Scientist: The target is a putative beta-lactamase-inhibitor-like, PepSY-like domain protein from a Bacteroidota bacterium.

Target sequence: MKKLVMTIGLLAFFGAQLSAQEIKESEVPAAVKEALKKQYPNVKEVEWEKEGANYEAEIELVQIPMDGKGKKKEIEKSIEYTATGELIQTEEEMDVKDLPAAINEYVSKNYPGKKIKEASKITEANGTVKYEAEVEKQDLIFDANGAFLNKEADKDDADDKKKN

Starting design, a 77-residue minibinder: MSEEQKKKLDRILKILQRILMQQNITPEEFEALKKRLKEIAKEEGGIDMKELEERMKAMFKAHMEVVKELEEKRKKQ

Co-folded model of the target and the binder:
């Protein structure tokens, strides 16, 4: 089962030094499992992770090609919940070609000769949309219009924060 | 079909694609959804309605095959 590295990068985006830890379904609060089941009733296999006080469900969805006959794709999605089952956000794998054009322009300018390896769409509970693009093992975060917001450093380079 | 017509068709089909990716809908629910998408396509104009319906039907057939496969995998656990 493939892990969503983009999900880990998103949590670092909030400035918390969290690492996702895979947990057993029996360790997941009932309210969280019920929330997932209500929203995604047809998903049978779920990989659960704990990040601080929050819980993340990693699932695979099957994308039917628009002609109904081509090769099906598996699209990775993660859903983050509070311990009480409140939706925090979703992150869904997307086709790189569907990213806002401004993101491609940013990458061409700032990472010449490099390609976006993976892309995802992040939707927060309040409806805010962001995009994540992986370039050179870095996760670049953009707003809904494709304006650059930040990048995630490798977790091995752990952030050195000043006091608040 | 022109590039503009193709883009309009693709936009409508993406709505169905996303719904089928996240939900298992019944044939009755699919018929209602299909009717709504055809209404949207008619309002847009310039969309081959026969092509739209044929693709939506093919997508739903493929979806039902996926659901059946997932149910069979669950039974073997």
């Amino acid at each position: 089962m493939k892990k969503l590295v983009m999900t880990i990068g998103l949590l670092a985006f909030f400035g918390a030094q969290l690492s996702a830890q895979e947990i057993k379904e029996s360790e997941v609060p009932a309210a969280v499992k019920e929330a997932l089941k209500k929203q995604y009733p047809n998903v049978k296999e779920v990989e659960w992770e704990k990040e601080g006080a929050n819980y993340e469900a990693e699932i695979e969805l099957v994308q039917i090609p628009m002609d109904g006959k081509g090769k099906k794709k598996e699209i990775e999605k993660s859903i983050e919940y509070t311990a009480t089952g409140e939706l925090i956000q979703t992150e869904e794998e997307m086709d790189v070609k569907d990213l806002p054009a401004a993101i491609n322009e940013y990458v061409s300018k700032n990472y010449p000769g490099k390609k976006i390896k993976e892309a995802s769409k992040i939707t927060e509970a309040n409806g805010t949309v962001k995009y994540e693009a992986e370039v050179e093992k870095q996760d670049l975060i953009f707003d809904a219009n494709g304006a650059f917001l930040n990048k995630e450093a490798d977790k091995d380079d752990a952030d050195d924060k000043k006091k608040n | 079909m022109s590039e503009e017509q193709k883009k309009k068709l693709d936009r409508i089909l993406k709505i169905l694609q996303r719904i089928l990716m996240q939900q298992n809908i019944t044939p009755e629910e699919f018929e209602a959804l299909k009717k709504r998408l055809k209404e949207i396509a008619k309002e847009e104009g310039g969309i081959d309605m026969k092509e739209l319906e044929e693709r939506m039907k093919a997508m739903f057939k493929a979806h039902m095959e996926v659901v059946k496969e997932l149910e069979e995998k669950r039974k073997k656990q």

Where does it sit?

Colleague: Its first and third helices lie against target strands and loops, chiefly Leu61 to Gly68, with Tyr40 and Glu92 nearby. All structures and outcomes here are computed predictions, plausible but untested.

Scientist: The first trial is Q17Y/R55Y. Binder Gln17 hydrogen-bonds to target Gln63 and the Ile64 backbone; Arg55 grazes target Met66 and Asp67. Is predicted binding tighter, looser or the same?

Colleague: Far looser, with no reliable placement. Tyrosine probably cannot reproduce glutamine's hydrogen bonds, though either substitution could be responsible.

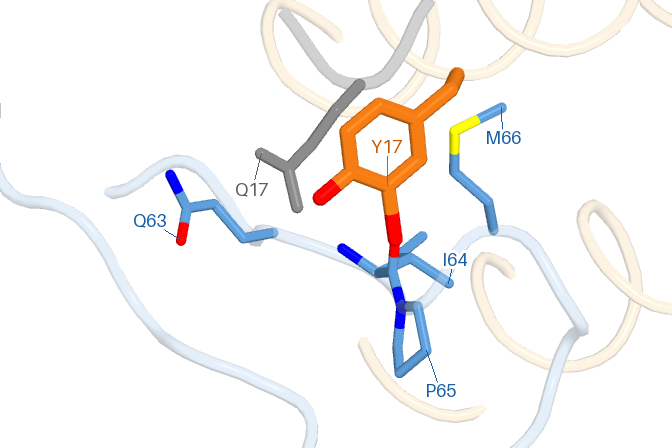
Q17Y near target Gln63 and Ile64, with the old side chain gray, the new orange and target residues blue. The close-ups each come from a single predicted structure, whose polar contacts are dashed; a bond that most other predictions lack is treated as absent in the text.

Scientist: In R18K/Q23R, Arg18 pairs with target Glu92 near Lys77, and Gln23 brushes target Asn42. A predicted upgrade or downgrade?

Colleague: A sideways move. Lys18 loses the salt bridge and nears target Lys121, while Arg23 rests against target Pro41.

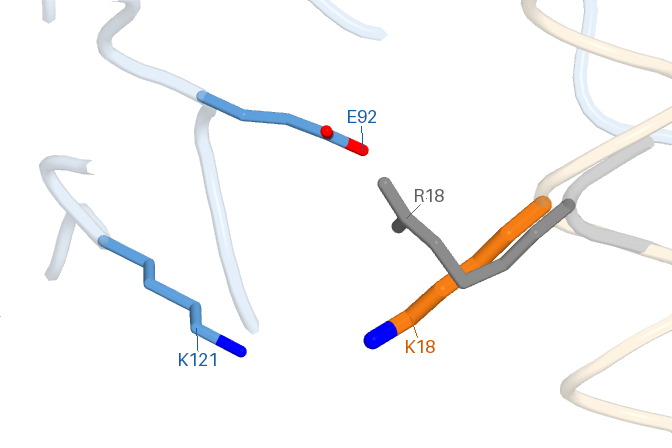
R18K with target Glu92 and Lys121.

Scientist: R18S/Q77D changes that arginine and binder Gln77, which has no stable contact. Does it strengthen predicted binding?

Colleague: No, it stays about the same. Ser18 has no lasting partner, and Asp77 nears target Glu45, a like charge. Arg18's bridge looks dispensable.

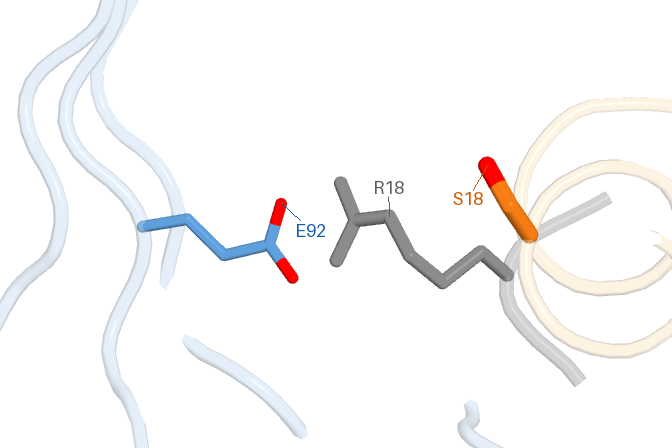
R18S with target Glu92.

Scientist: With N24S/A62V, Asn24 skims target Asn42 and Ala62 touches target Ile64. Is the variant predicted stronger or weaker?

Colleague: About on par. Ser24 hydrogen-bonds to target Asn42 and Val62 also reaches target Gly68, without evident benefit.

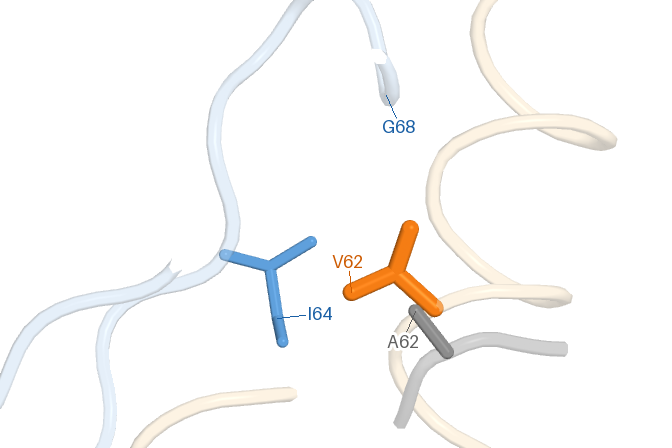
A62V with target Ile64 and Gly68.

Scientist: For K14E/R74K, Lys14 touches target Met66 and pairs with Asp98; Arg74 has no steady partner. Is modelled binding worse or better?

Colleague: Essentially unchanged. Glu14 still touches target Met66 and Lys74 stays free, so the lost bridge seems to matter little.

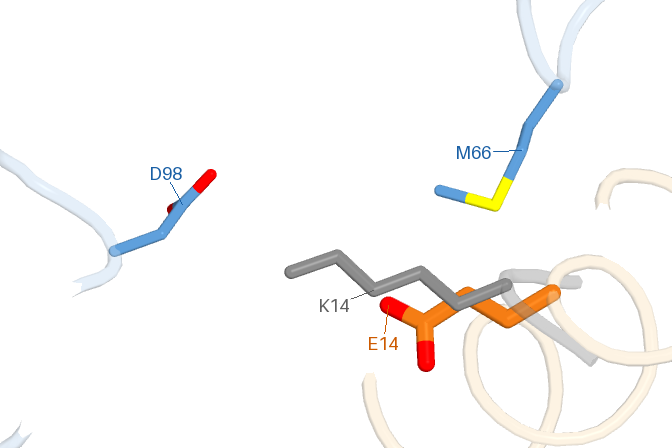
K14E with target Met66 and Asp98.

Scientist: R18Q/R55L replaces the arginines beside target Glu92 and Asp67, respectively. Is that bad news for predicted binding?

Colleague: Yes, very bad; no dependable pose emerges. Position 18 tolerated lysine and serine, so I suspect losing Arg55, although its light contacts don't explain such a drop.

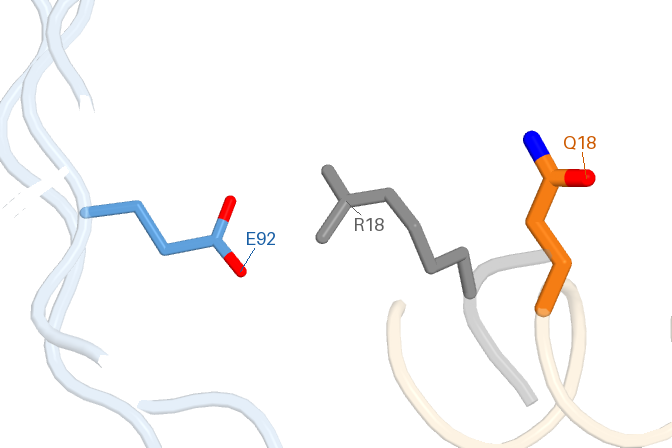
R18Q with target Glu92.

Scientist: In Q22K/V66Y, Gln22 lies against target Tyr40, and Val66 against target Val62 and Lys72. What's the predicted verdict?

Colleague: About the same. Both replacements keep those partners, suggesting room for larger side chains.

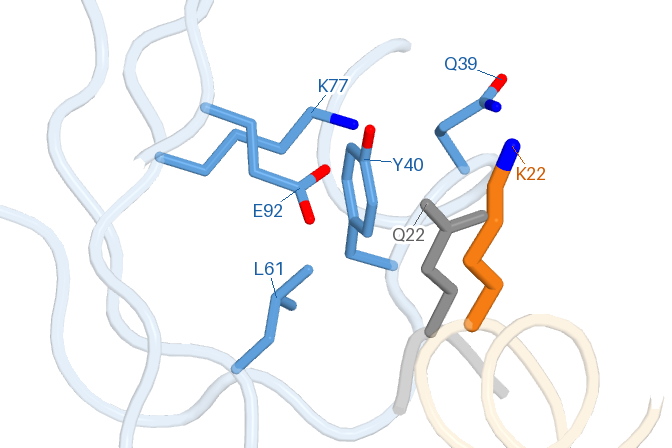
Q22K with target Tyr40, Lys77 and Glu92.

Scientist: Q17V/M59H changes the glutamine bonded to target Gln63 and Ile64, and the methionine against target Ile64 and Met66. Upgrade or downgrade in the model?

Colleague: A large downgrade, leaving the pose uncertain. Valine's side chain cannot hydrogen-bond, and histidine may suit that greasy patch poorly. Either could contribute.

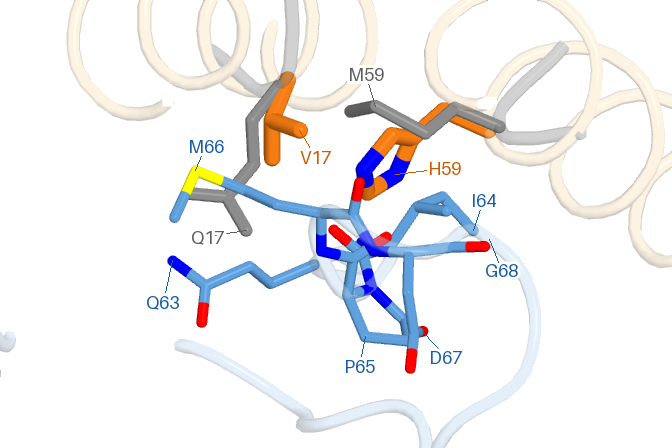
Q17V/M59H laid onto the earlier pose, with target Gln63 to Gly68.

Scientist: For L13F/A62L, Leu13 touches target Met66 and Ala62 target Ile64. Is binding expected to strengthen?

Colleague: No, it holds about level. Phe13 keeps its partner and Leu62 adds target Pro65 and Gly68, while binder Asp10 leaves target Met66. Extra bulk seems merely tolerated.

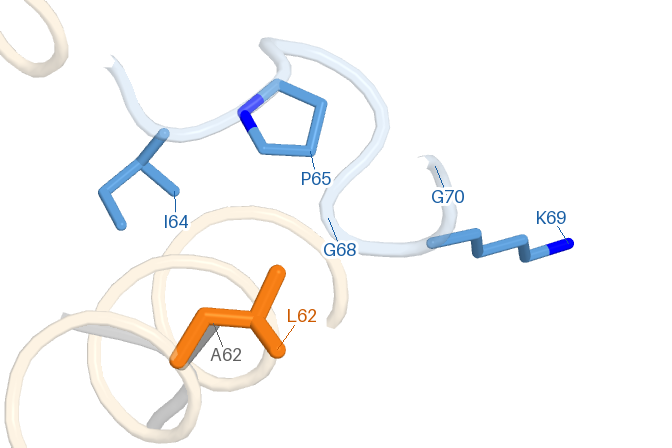
A62L with target Ile64, Pro65 and Gly68.

Scientist: A62G/R74W alters that same alanine and the unengaged Arg74. Predicted stronger or weaker than the current lead?

Colleague: Neither. Gly62 hardly reaches target Ile64, while Trp74 settles against target Lys44. These could offset each other, or both be minor.

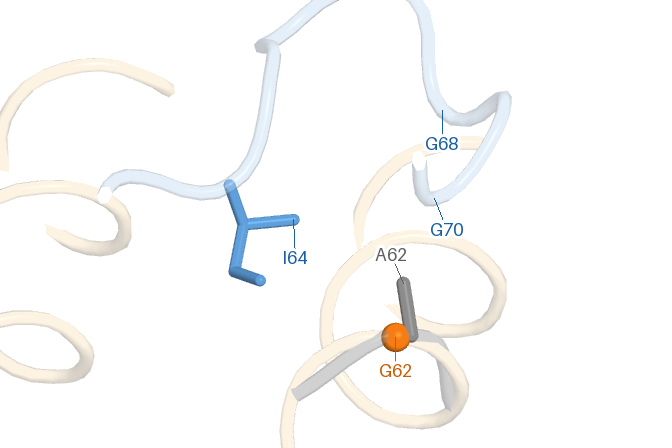
A62G with target Ile64 and Gly68.

Scientist: In Q22E/K34E, Gln22 rests on target Tyr40, and Lys34, in the second helix, has no stable target contact. Is predicted binding worse or better?

Colleague: Better, so this becomes the current lead. Glu22 keeps target Tyr40 and forms a salt bridge with target Lys77, despite nearby Glu92. That bridge is the likeliest reason, though Glu34, still off the interface, might help indirectly.

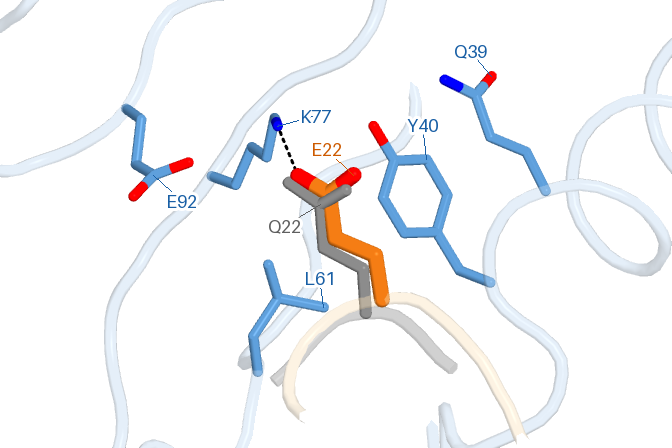
Q22E with target Tyr40, Lys77 and Glu92.

Scientist: Now Q17N/L70A. In this lead, Gln17 touches target Gln63 and bonds to the Ile64 backbone; Leu70 touches target Asn42 and Lys44. Bad news for modelled binding?

Colleague: Yes, it falls sharply. Asn17 keeps the backbone bond but loses target Gln63, and Ala70 only grazes target Asn42. Both shorter side chains give up packing, so both are suspects.

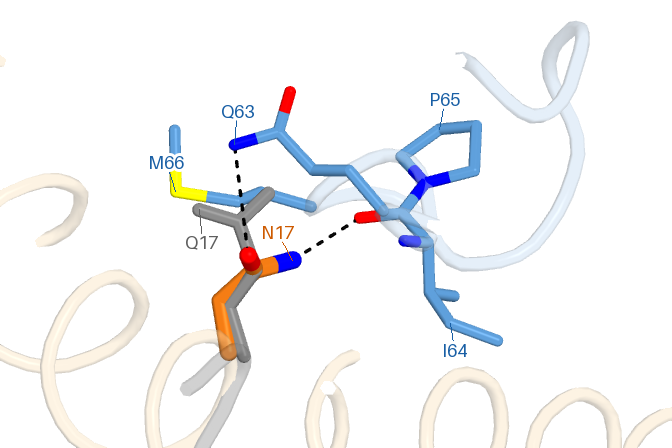
Q17N with target Gln63 and Ile64.

Scientist: E22M/R74Y replaces the glutamate paired with target Lys77 and an arginine now brushing target Pro41. Tighter, looser or the same, as predicted?

Colleague: Looser. Met22 keeps target Tyr40 but loses the bridge, and Tyr74 meets target Lys44. Since glutamine, lysine and methionine at 22 all touch that tyrosine, glutamate's charge probably makes the difference, though no trial isolates it.

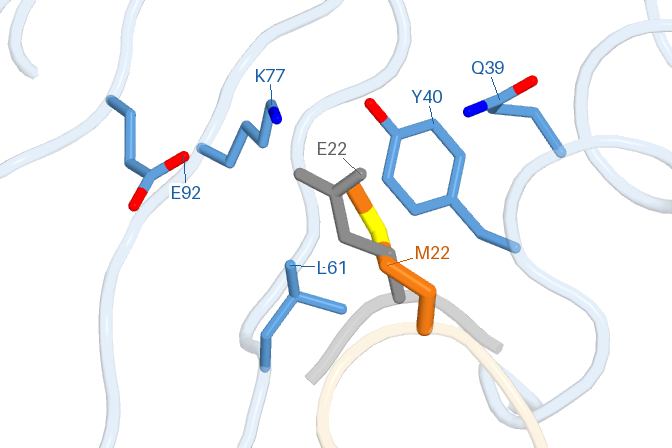
E22M with target Tyr40, Lys77 and Glu92.

Scientist: L13W/A62Q revisits the leucine on target Met66 and the alanine on target Ile64. A computed upgrade or downgrade?

Colleague: Neither. Gln62 adds target Pro65, Lys72 and a bond to the Gly68 backbone. But Trp13 scarcely meets target Met66, and binder Met59 leaves target Ile64, so gains and losses may cancel.

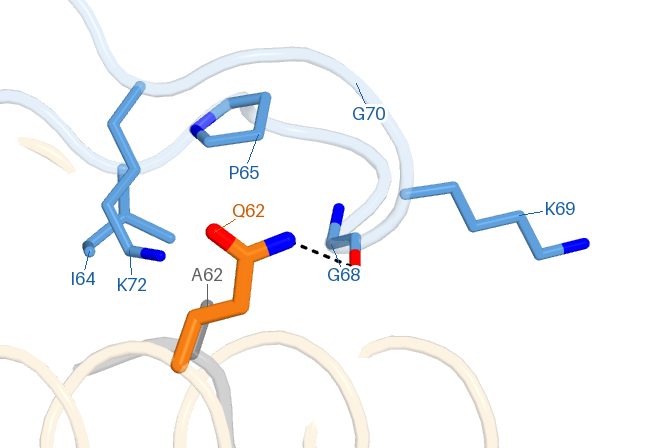
A62Q with target Ile64, Pro65, Gly68 and Lys72.

Scientist: N24R/I25P sits in the loop after the first helix. Asn24 now touches target Pro41; Ile25 has no steady partner. Does it strengthen predicted binding?

Colleague: Yes, and it becomes the current lead. Arg24 lies along target Asn42 and Val43, bonding to Asn42 through its own backbone and also to the target's Glu60 backbone. Neighboring Gln23 gains a bond to the target's Gln39 backbone. Pro25 stays off the target but may stiffen the loop, so I can't divide the credit.

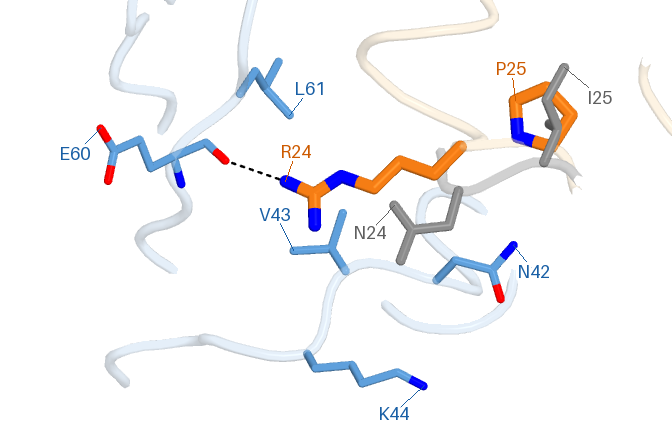
N24R/I25P, the old binder laid onto the new pose, with target Asn42, Val43 and Glu60.

Scientist: For Q17V/R74H, Gln17 still holds target Gln63 and the Ile64 backbone, while Arg74 now lies against target Lys44 and Glu45. Predicted stronger or weaker?

Colleague: Much weaker. Val17 touches target Gln63 and Met66 but loses the hydrogen bond; His74 keeps only target Glu45. Every Gln17 replacement has fared badly, albeit always with a second substitution. Position 17 probably needs both glutamine's reach and its amide.

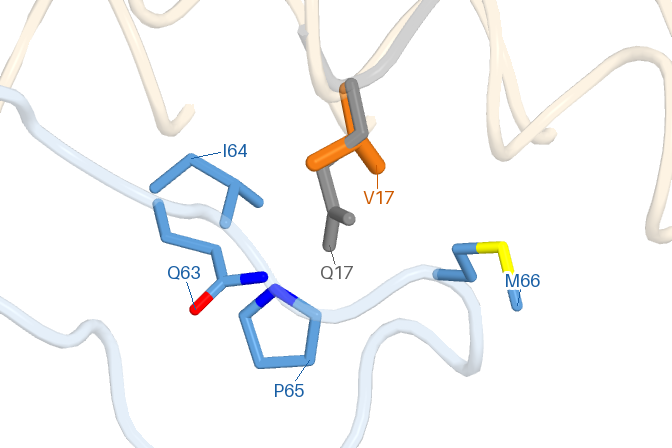
Q17V with target Gln63, Ile64 and Met66.

Scientist: In L13M/M21K, Leu13 touches target Met66, and Met21 target Leu61 and Gln63. Worse or better in the prediction?

Colleague: About unchanged. Met13 keeps its partner. Lys21 lies along target Leu61, Val62 and Ile75 and pairs with Glu92, while binder Arg18 loses that bridge. It looks like an exchange of partners.

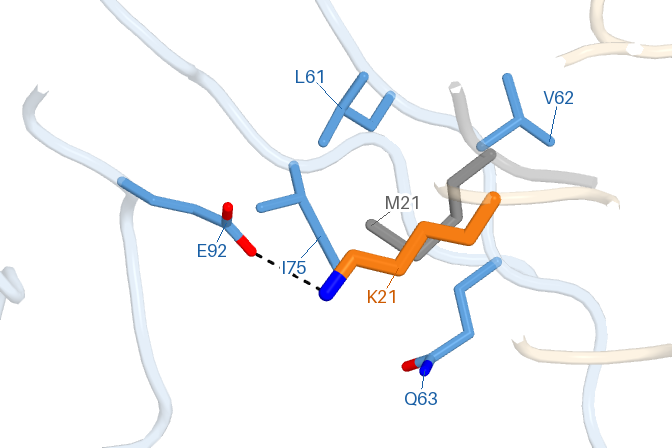
M21K with target Leu61, Val62, Ile75 and Glu92.

Scientist: Which design is best overall?

Colleague: The one carrying Q22E/N24R/I25P/K34E, predicted to bind far better than the start, with a confidently modelled interface.

Final design: MSEEQKKKLDRILKILQRILMEQRPTPEEFEALEKRLKEIAKEEGGIDMKELEERMKAMFKAHMEVVKELEEKRKKQ

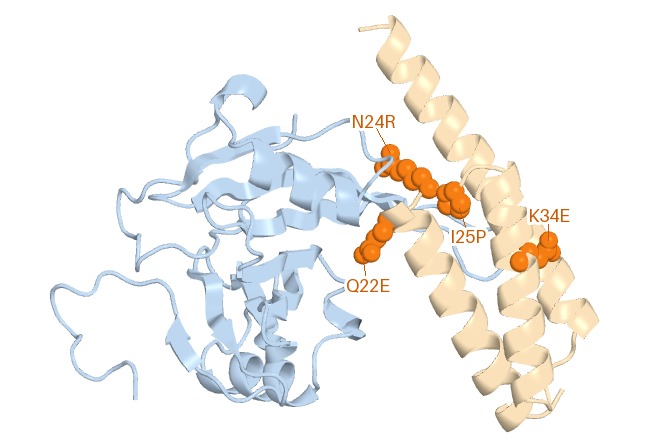
The final complex, target pale blue and binder pale orange, with side chains that differ from the start as orange spheres.

Scientist: So what does this target want from a binder?

Colleague: The predictions favor Gln17 against target Gln63 and the Ile64 backbone, Glu22 beside target Tyr40 and Lys77, and Arg24, followed by Pro25, reaching target Asn42 and the Glu60 backbone. They also favor keeping Arg55, which in the final design bonds to the target's Met66 backbone and touches Asp67. Nonpolar binder residues Leu13, Met21, Met59 and Val66 cover the target stretch from Leu61 to Met66.

Binder positions 13, 18 and 62 accept varied side chains, and added bulk at 13 or 62 brings no predicted gain. With the caveat that every substitution came paired, the predictions argue against replacing Gln17 or Arg55, removing the negative charge at 22, putting histidine at 59 or shrinking Leu70.